# Reshaping a nanobody against a RimJ/RimL N-acetyltransferase

The target is a bacterial RimJ/RimL family protein N-acetyltransferase.

Target sequence: MNIPELETERLRLRAWRDSDIEPYIEMCADEEIMRHLTGKPMTRQEGWRHAAYIIGHWQLRGYGHWALEHKESGLFAGRLGFFNPEDWPGFEIGWAISRPFWRQGLAEEGARRALAYAFEEMGREELISVINPENTASIALAEKLGERYQRDDEVFGHKVSIYGMSKRDWLAANKA

Starting nanobody, numbered sequentially along the chain: EVQLVESGGGLVQAGGSLRLSCVASGIDARLRILAWYRQPPGNERDWVATIYYKQKAYADSVKGRFTVSRDNAKNTLYLQMNSLEPEDTATYYCWDKNNKIWGQGTLVTVSS

The two are predicted to dock like this:
């Protein structure tokens, strides 16, 4: 499979490497990161399986979450990309940033590059984000990107809020 | 106040080894993104290696020859340099990304 590489000023969105797995397991075990996502940290075994799930998603769908590399430091900085496994609410954009890289605008920077890829290269007409209603930071970012609240939903027994955006809305916001 | 102090530079023959040290004060080195850079004579500073927690990253030019590490008890960052080449000649600097603080540098000269 050929996984496209995308770049921003500070990030490389690339295929996963073996060296990304340990940092990712540590992210999944981090209470601060997981409080903002699932509310509960993962064990090492669960984190490893989640990495395999994300990597396998690329094979099954032809798209997925990229590993984020912070160019200046060379470090793994998290994951960002698209997600739509079986019975998911739709074609989703999502993100999780490693804690030392928080509050530097990296999620927004990466997400804007991924949005351009989805609408201009993949030919998508719309996309969503599936967000824990208590994750105010992710909601704020989704809104800043141009997504709007659409509905409440439930995923694996957890209440979520669905935010979304059309290609038309994205093009209008980016024509400045 | 945050300070980084490098030491361990010197003159070494090609093929030789050196270990550089960077003693950190005013921060906990375990919790920072710390890096080694080098500035060859008459050139810009180039990234060499980064360490954060268990993650390490290296410039292609030094992979397999240089190793970055940290001694938590001494709050000290190390750069082990093996198989040194004349093009490794440079002033080596320690960098704390979070505070944007450089050390004063330690000169490494590799003779042929």
């Amino acid at each position: 499979m050929n996984i496209p590489e995308l770049e921003t000023e500070r990030l490389r969105l690339r295929a996963w490497r073996d060296s990304d797995i340990e940092p990712y397991i540590e992210m999944c075990a981090d209470e601060e990161i997981m409080r903002h996502l699932t509310g509960k940290p993962m064990t090492r075994q669960e984190g490893w399986r989640h990495a395999a799930y994300i990597i396998g998603h690329w094979q099954l769908r032809g798209y997925g979450h990229w590993a984020l590399e912070h160019k200046e430091s060379g470090l793994f900085a998290g994951r960002l990309g698209f997600f739509n496994p079986e019975d998911w609410p739709g074609f989703e954009i999502g993100w999780a940033i490693s804690r030392p890289f928080w509050r530097q605008g990296l999620a927004e920077e990466g997400a804007r590059r991924a949005l351009a890829y989805a609408f201009e290269e993949m030919g998508r007409e719309e996309l969503i984000s599936v967000i824990n209603p208590e994750n105010t930071a992710s909601i704020a970012l989704a809104e800043k990107l141009g997504e709007r609240y659409q509905r409440d939903d439930e995923v694996f027994g957890h209440k979520v809020s669905i935010y979304g955006m059309s290609k038309r809305d994205w093009l209008a916001a980016n024509k400045a | 106040e945050v300070q980084l102090v490098e030491s361990g530079g010197g003159l070494v023959q090609a093929g030789g080894s050196l270990r550089l040290s960077c003693v950190a004060s005013g921060i906990d080195a375990r919790l920072r993104i710390l890096a080694w850079y080098r500035q060859p004579p008459g050139n810009e500073r180039d990234w060499v290696a980064t360490i954060y927690y268990k993650q390490k990253a290296y410039a292609d030019s030094v992979k397999g020859r240089f190793t970055v590490s940290r001694d938590n008890a001494k709050n000290t960052l190390y750069l082990q340099m093996n198989s040194l080449e004349p093009e490794d000649t440079a002033t080596y600097y320690c960098w704390d990304k979070n505070n944007k603080i450089w050390g004063q540098g330690t000169l490494v000269t590799v003779s042929s």

The structures here are computer models, so every effect on binding is a prediction rather than a measurement.

## Trial 1: K54S, K97E and N99S

We began with three changes to the nanobody. In CDR2, K54 formed a salt bridge with the target's E26. In CDR3, K97 lay against the target's H70, while N99 had no lasting partner.

The variant was a far poorer predicted binder, so the starting sequence remained the working design. It could not be placed reliably on the target. Losing a salt bridge and reversing a charge both alter the electrostatics, but we cannot tell which change mattered.

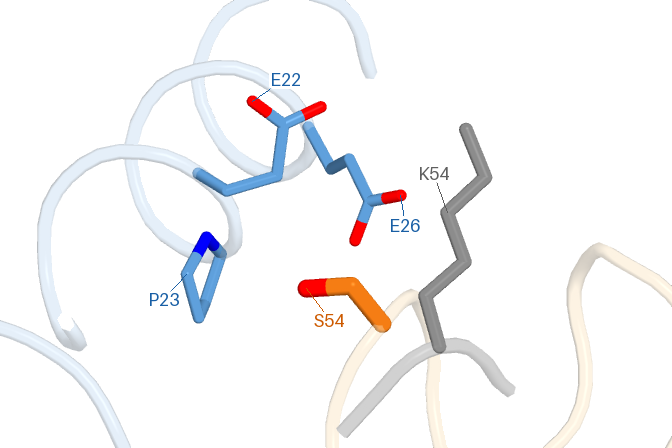
K54S near the target's E22, P23 and E26, with the old side chain in gray, the new one in orange and target residues in blue. Dashes in these pictures mark polar contacts in a single prediction; a bond that most other predictions lack is treated as absent in the text.

## Trial 2: Y53G

Next came Y53G, removing a CDR2 ring that rested against the target's helical residue E26.

Predicted affinity was essentially unchanged, and the working design stayed as it was. G53 made no persistent contact, while the neighboring K54 now touched the target's E22 and came near its like-charged R44. The ring seemed dispensable, or its loss was offset by these shifts.

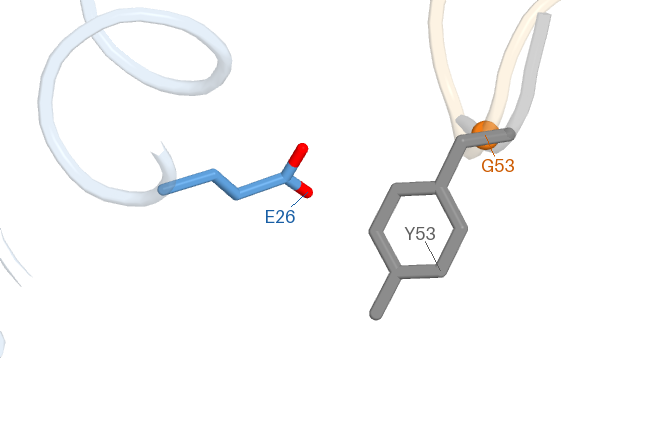
Y53G beside the target's E26.

## Trial 3: A57L

A57, a small CDR2 residue, sat against G74 in a target loop. This trial lengthened it to leucine.

That change alone was expected to reduce affinity sharply, and it was set aside. No convincing complex emerged. Perhaps the larger side chain could not be accommodated as this nanobody sat, though there were no contacts to confirm that.

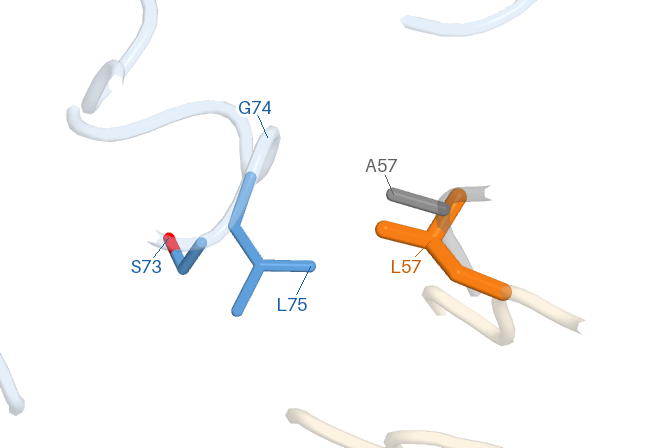
A57L with the target's S73, G74 and L75.

## Trial 4: T50Q and Q55R

Now consider two CDR2 residues that bonded to the target's backbone. T50 made a hydrogen bond to the backbone of S73 and touched S73 and L75. Q55 made one to the backbone of F76 and lay against P23 and L75. They became glutamine and arginine, respectively.

The result was a much poorer predicted binder, with no dependable placement, and we kept the working design. Backbone hydrogen bonds demand precise reach, so either longer side chain may have spoiled the fit.

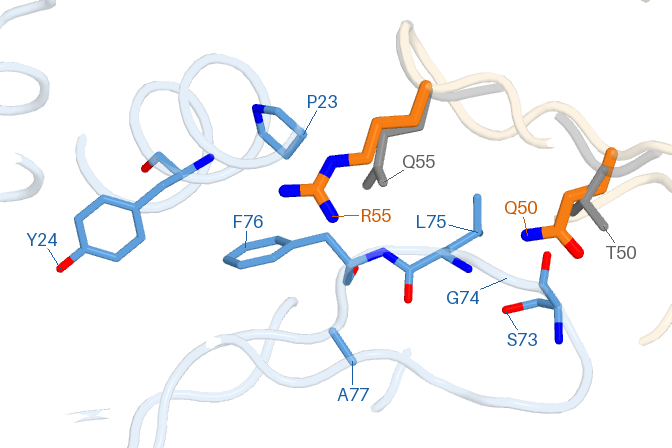
Q55R and T50Q, laid onto the earlier design's pose, near the target's P23, Y24 and S73 through A77.

## Trial 5: K54F, Q55R and A57D

This trial combined K54F, Q55R and A57D in CDR2. The original residues supplied the salt bridge to the target's E26, the hydrogen bond to its F76 backbone and the contact with its G74.

Together they were expected to reduce affinity greatly and were dropped. Again the binding arrangement was unresolved. Q55R was common to this trial and the previous one, which casts suspicion on it without isolating it.

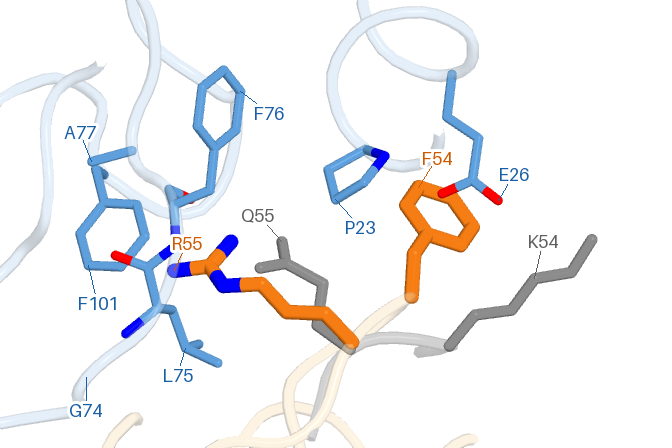
K54F and Q55R, laid onto the earlier design's pose, near target residues including P23, E26, L75 and F76.

## Trial 6: L31W and K97L

Here L31W enlarged a CDR1 residue that had no regular contact with the target. K97L replaced the CDR3 lysine that touched the target's H70.

This pair gave a far better predicted binder and became the working design. L97 kept the H70 contact and also met the target's E72 and S73, while W31 still had no consistent partner. A compact, uncharged side chain may settle against that loop more readily than a flexible lysine. The contacts point toward position 97, but a contribution from W31 cannot be excluded.

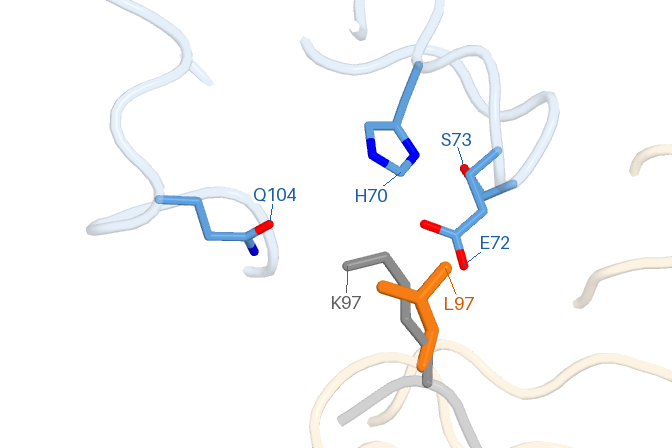
K97L with the target's H70, E72, S73 and Q104.

## Trial 7: A29I, Y53G and A57L

On that background, A29I altered a CDR1 residue that did not engage the target. With it came Y53G and A57L, at the positions touching the target's E26 and G74.

The combination was expected to enhance affinity, and all three changes were carried forward. L57 reached both G74 and L75, G53 only grazed E26, and I29 stayed out of contact. Elsewhere, the nanobody's W31 gained the target's R99, and K54 gained E22. T50 lost its hold on S73, including the hydrogen bond, and L97 lost H70.

Remember that A57L alone had been strongly unfavorable in the starting design. The redistributed contacts suggest a small adjustment in seating that made room for leucine. What a position tolerates can depend on the rest of the sequence.

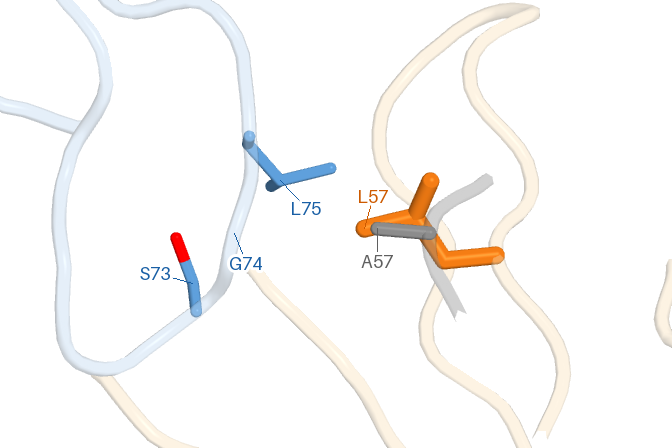
A57L with the target's S73, G74 and L75.

## Trial 8: I33S, L57F and N98W

The next changes were I33S, L57F and N98W. In CDR1, I33 nestled against the target's L75, P100 and F101. L57 covered G74 and L75, and N98 in CDR3 formed a hydrogen bond with the backbone of P100.

A large reduction in affinity was expected, so the working design stood. The variant found no trustworthy position. Serine would offer little to that hydrophobic patch, and the two new rings might crowd the interface, but these possibilities were not separated.

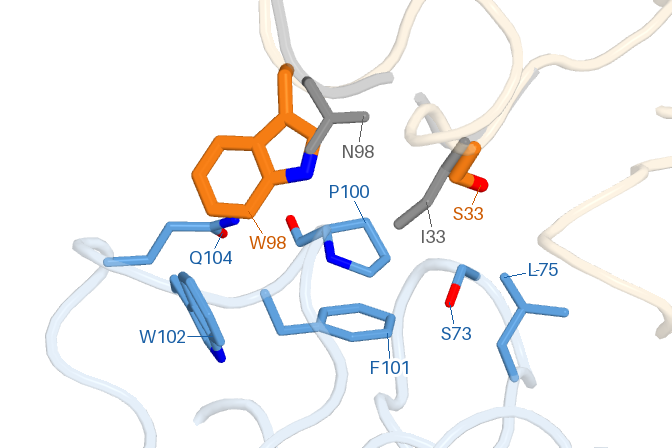
N98W and I33S, laid onto the earlier design's pose, near target residues including L75, P100 and F101.

## Trial 9: I33M, Y52D and L97F

I33M revisited the residue facing the target's L75, P100 and F101. Alongside it, Y52D replaced a CDR2 ring resting on P100, and L97F enlarged the side chain at E72 and S73.

This was a far poorer predicted binder and was not kept. The nanobody adopted a different pose. M33 met the target's M122 and R124, D52 formed a hydrogen bond with Y63 and a salt bridge with R124, and F97 touched Y117, E121 and M122. These contacts probably reflect loss of the original fit more than discovery of a useful site.

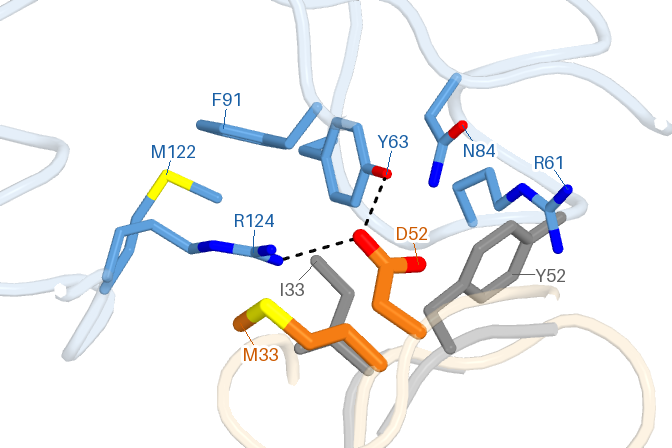
I33M and Y52D, with the old binder laid onto the new pose, near target residues including Y63, M122 and R124.

## Trial 10: K54S

K54S now appeared by itself. In the working design, K54 lay against the target's E22 and formed a salt bridge with it, while its backbone made a hydrogen bond to E26. It also sat close to the target's positively charged R44.

Serine was expected to enhance affinity, and it joined the working design. S54 kept the backbone bond to E26 and added a side-chain hydrogen bond to the same residue. That bond, together with relief from repulsion by R44, plausibly outweighed the lost salt bridge. In trial 1, then, the accompanying changes or the different background may have been responsible.

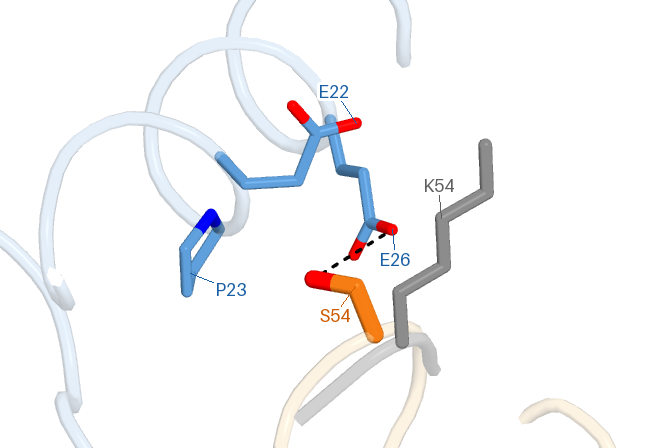
K54S with the target's E22, P23 and E26.

## Trial 11: I33V, Y52R and L97F

I33V shortened the contact with the target's L75, P100 and F101. Y52R placed a charge at the position facing P100, and L97F put a ring at the position facing E72 and S73.

These changes were expected to reduce affinity substantially, and none was retained. The complex was too uncertain to interpret. Disturbing several nonpolar side chains at once may have left too little to anchor it.

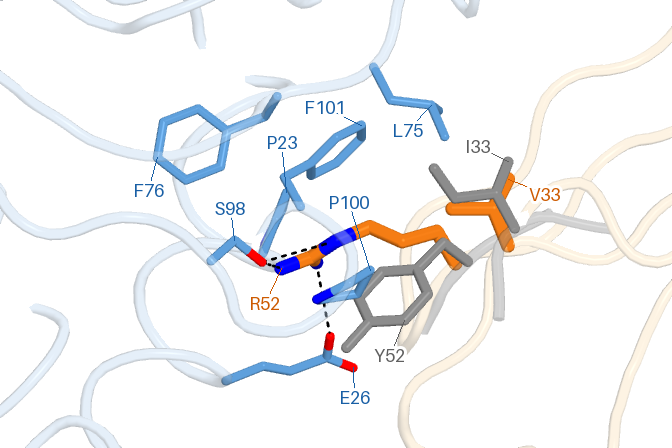
Y52R and I33V near target residues including L75, P100 and F101.

## Trial 12: Y52I

What about position 52 on its own? Y52I exchanged the tyrosine against the target's P100 for a branched, nonpolar side chain.

The variant was a much poorer predicted binder, so tyrosine stayed. Yet I52 still touched P100 and even added L75, so the contacts alone do not explain the loss. Aromatic rings often stack well against proline, and that flat surface may be what isoleucine could not supply.

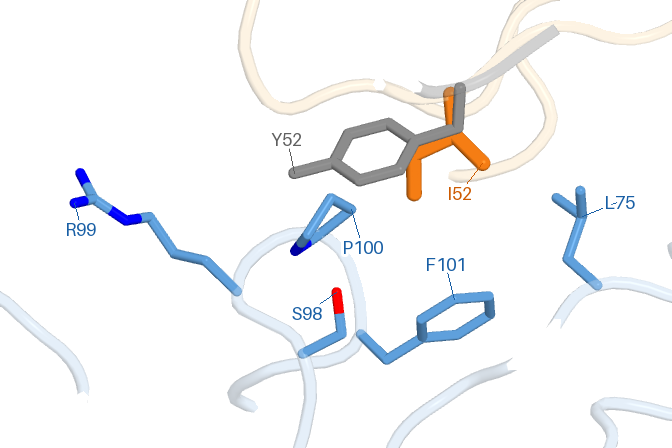
Y52I with the target's L75, S98, R99, P100 and F101.

## Trial 13: I33Y and Y52K

I33Y put a ring in place of the isoleucine touching the target's L75, P100 and F101. Y52K put a lysine in place of the ring on P100.

The pair was expected to reduce affinity markedly and was discarded. No reliable binding mode appeared. Losing the ring at 52 could account for this, as in trial 12, although added bulk at 33 may have contributed.

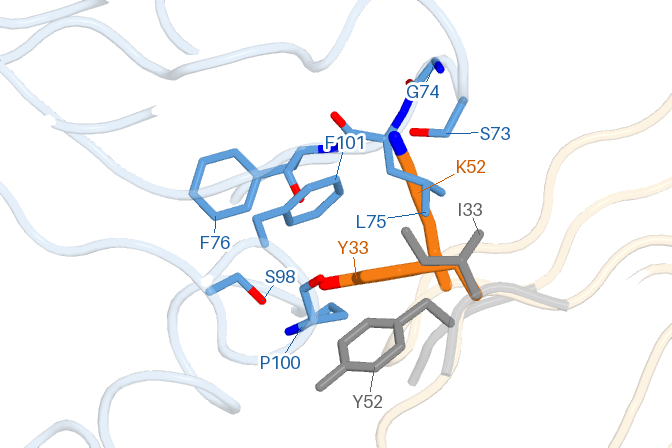
I33Y and Y52K, laid onto the earlier design's pose, near target residues including L75, P100 and F101.

## Trial 14: L34M

L34M was a conservative change in CDR1, at a residue with no sustained target contact.

Expected affinity stayed about level, and the working design kept leucine. M34 did not engage the target either, which probably explains the indifference.

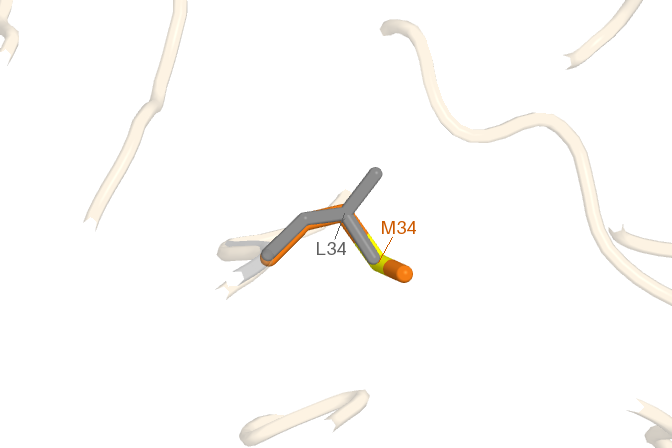
L34M, with no target residue close enough to be drawn.

## Trial 15: D28E, R32H and K100R

D28E and R32H altered two CDR1 residues that had no stable target partners. In CDR3, K100R changed a lysine that formed a salt bridge with the target's E72.

The three together made a better predicted binder, which became the working design. R100 preserved the salt bridge, while E28 and H32 remained unengaged. Arginine can pair with a carboxylate through two hydrogen bonds, which may have helped. Still, no new contact explains the gain, and the CDR1 changes could have acted indirectly.

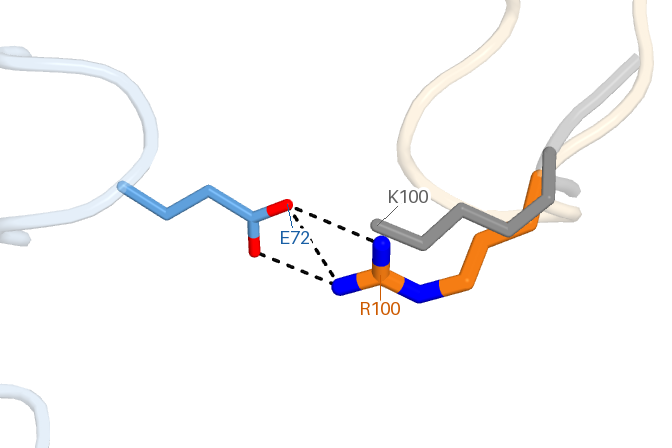
K100R with the target's E72.

## Trial 16: L97V

L97V shortened the CDR3 side chain lying against the target's E72 and S73.

Valine was expected to reduce affinity, so leucine remained. V97 no longer held contact with the target, and the nanobody's R100 lost its salt bridge to E72. W31 picked up the target's D30 and S54 its E22, apparently without compensating. Leucine's reach may help keep CDR3 seated on this loop.

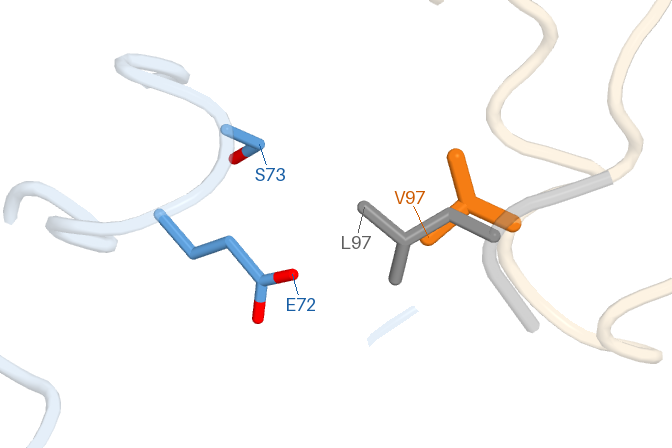
L97V with the target's E72 and S73.

## The resulting design

The best design overall came from trial 15. It carried D28E, A29I, L31W, R32H, Y53G, K54S, A57L, K97L and K100R. It was a far better predicted binder than the starting nanobody, and its interface was modeled with confidence.

Final sequence: EVQLVESGGGLVQAGGSLRLSCVASGIEIRWHILAWYRQPPGNERDWVATIYGSQKLYADSVKGRFTVSRDNAKNTLYLQMNSLEPEDTATYYCWDLNNRIWGQGTLVTVSS

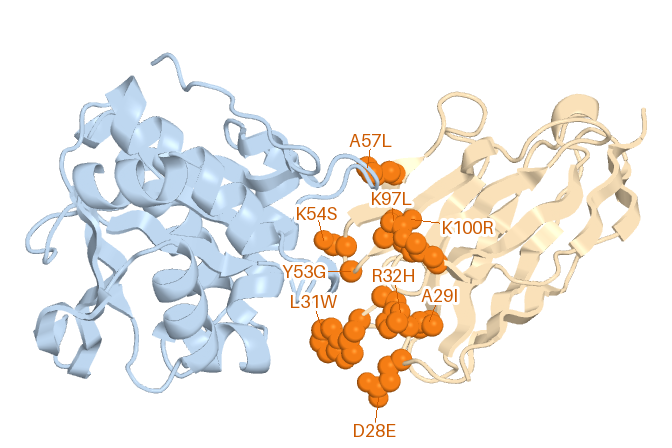
The whole final complex, with the target in pale blue, the binder in pale orange and side chains that differ from the start as orange spheres.

## What this target wants from a binder

The predictions favor nonpolar coverage of the target's L75, P100 and F101. The nanobody's I33 touched all three, Y52 rested on P100, and T50 and L57 met L75, with W31 nearby on R99. The case for tyrosine at 52 is the most direct, since replacing it alone was costly. I33 was changed only in combinations, and leucine at 57 suited only the later background.

Around that patch, the predictions favor well-placed polar groups: S54 for the target's E26, and Q55 and N98 for the backbones of F76 and P100. At the target's E72 and S73, they favor a leucine-length side chain at 97, with a positive residue at 100 for the salt bridge.

They argue against losing the ring at 52, shortening 97 to valine, or keeping a positive charge at 54 close to the target's R44. Arginine at 55 and phenylalanine at 97 also deserve caution, though both appeared only alongside other changes.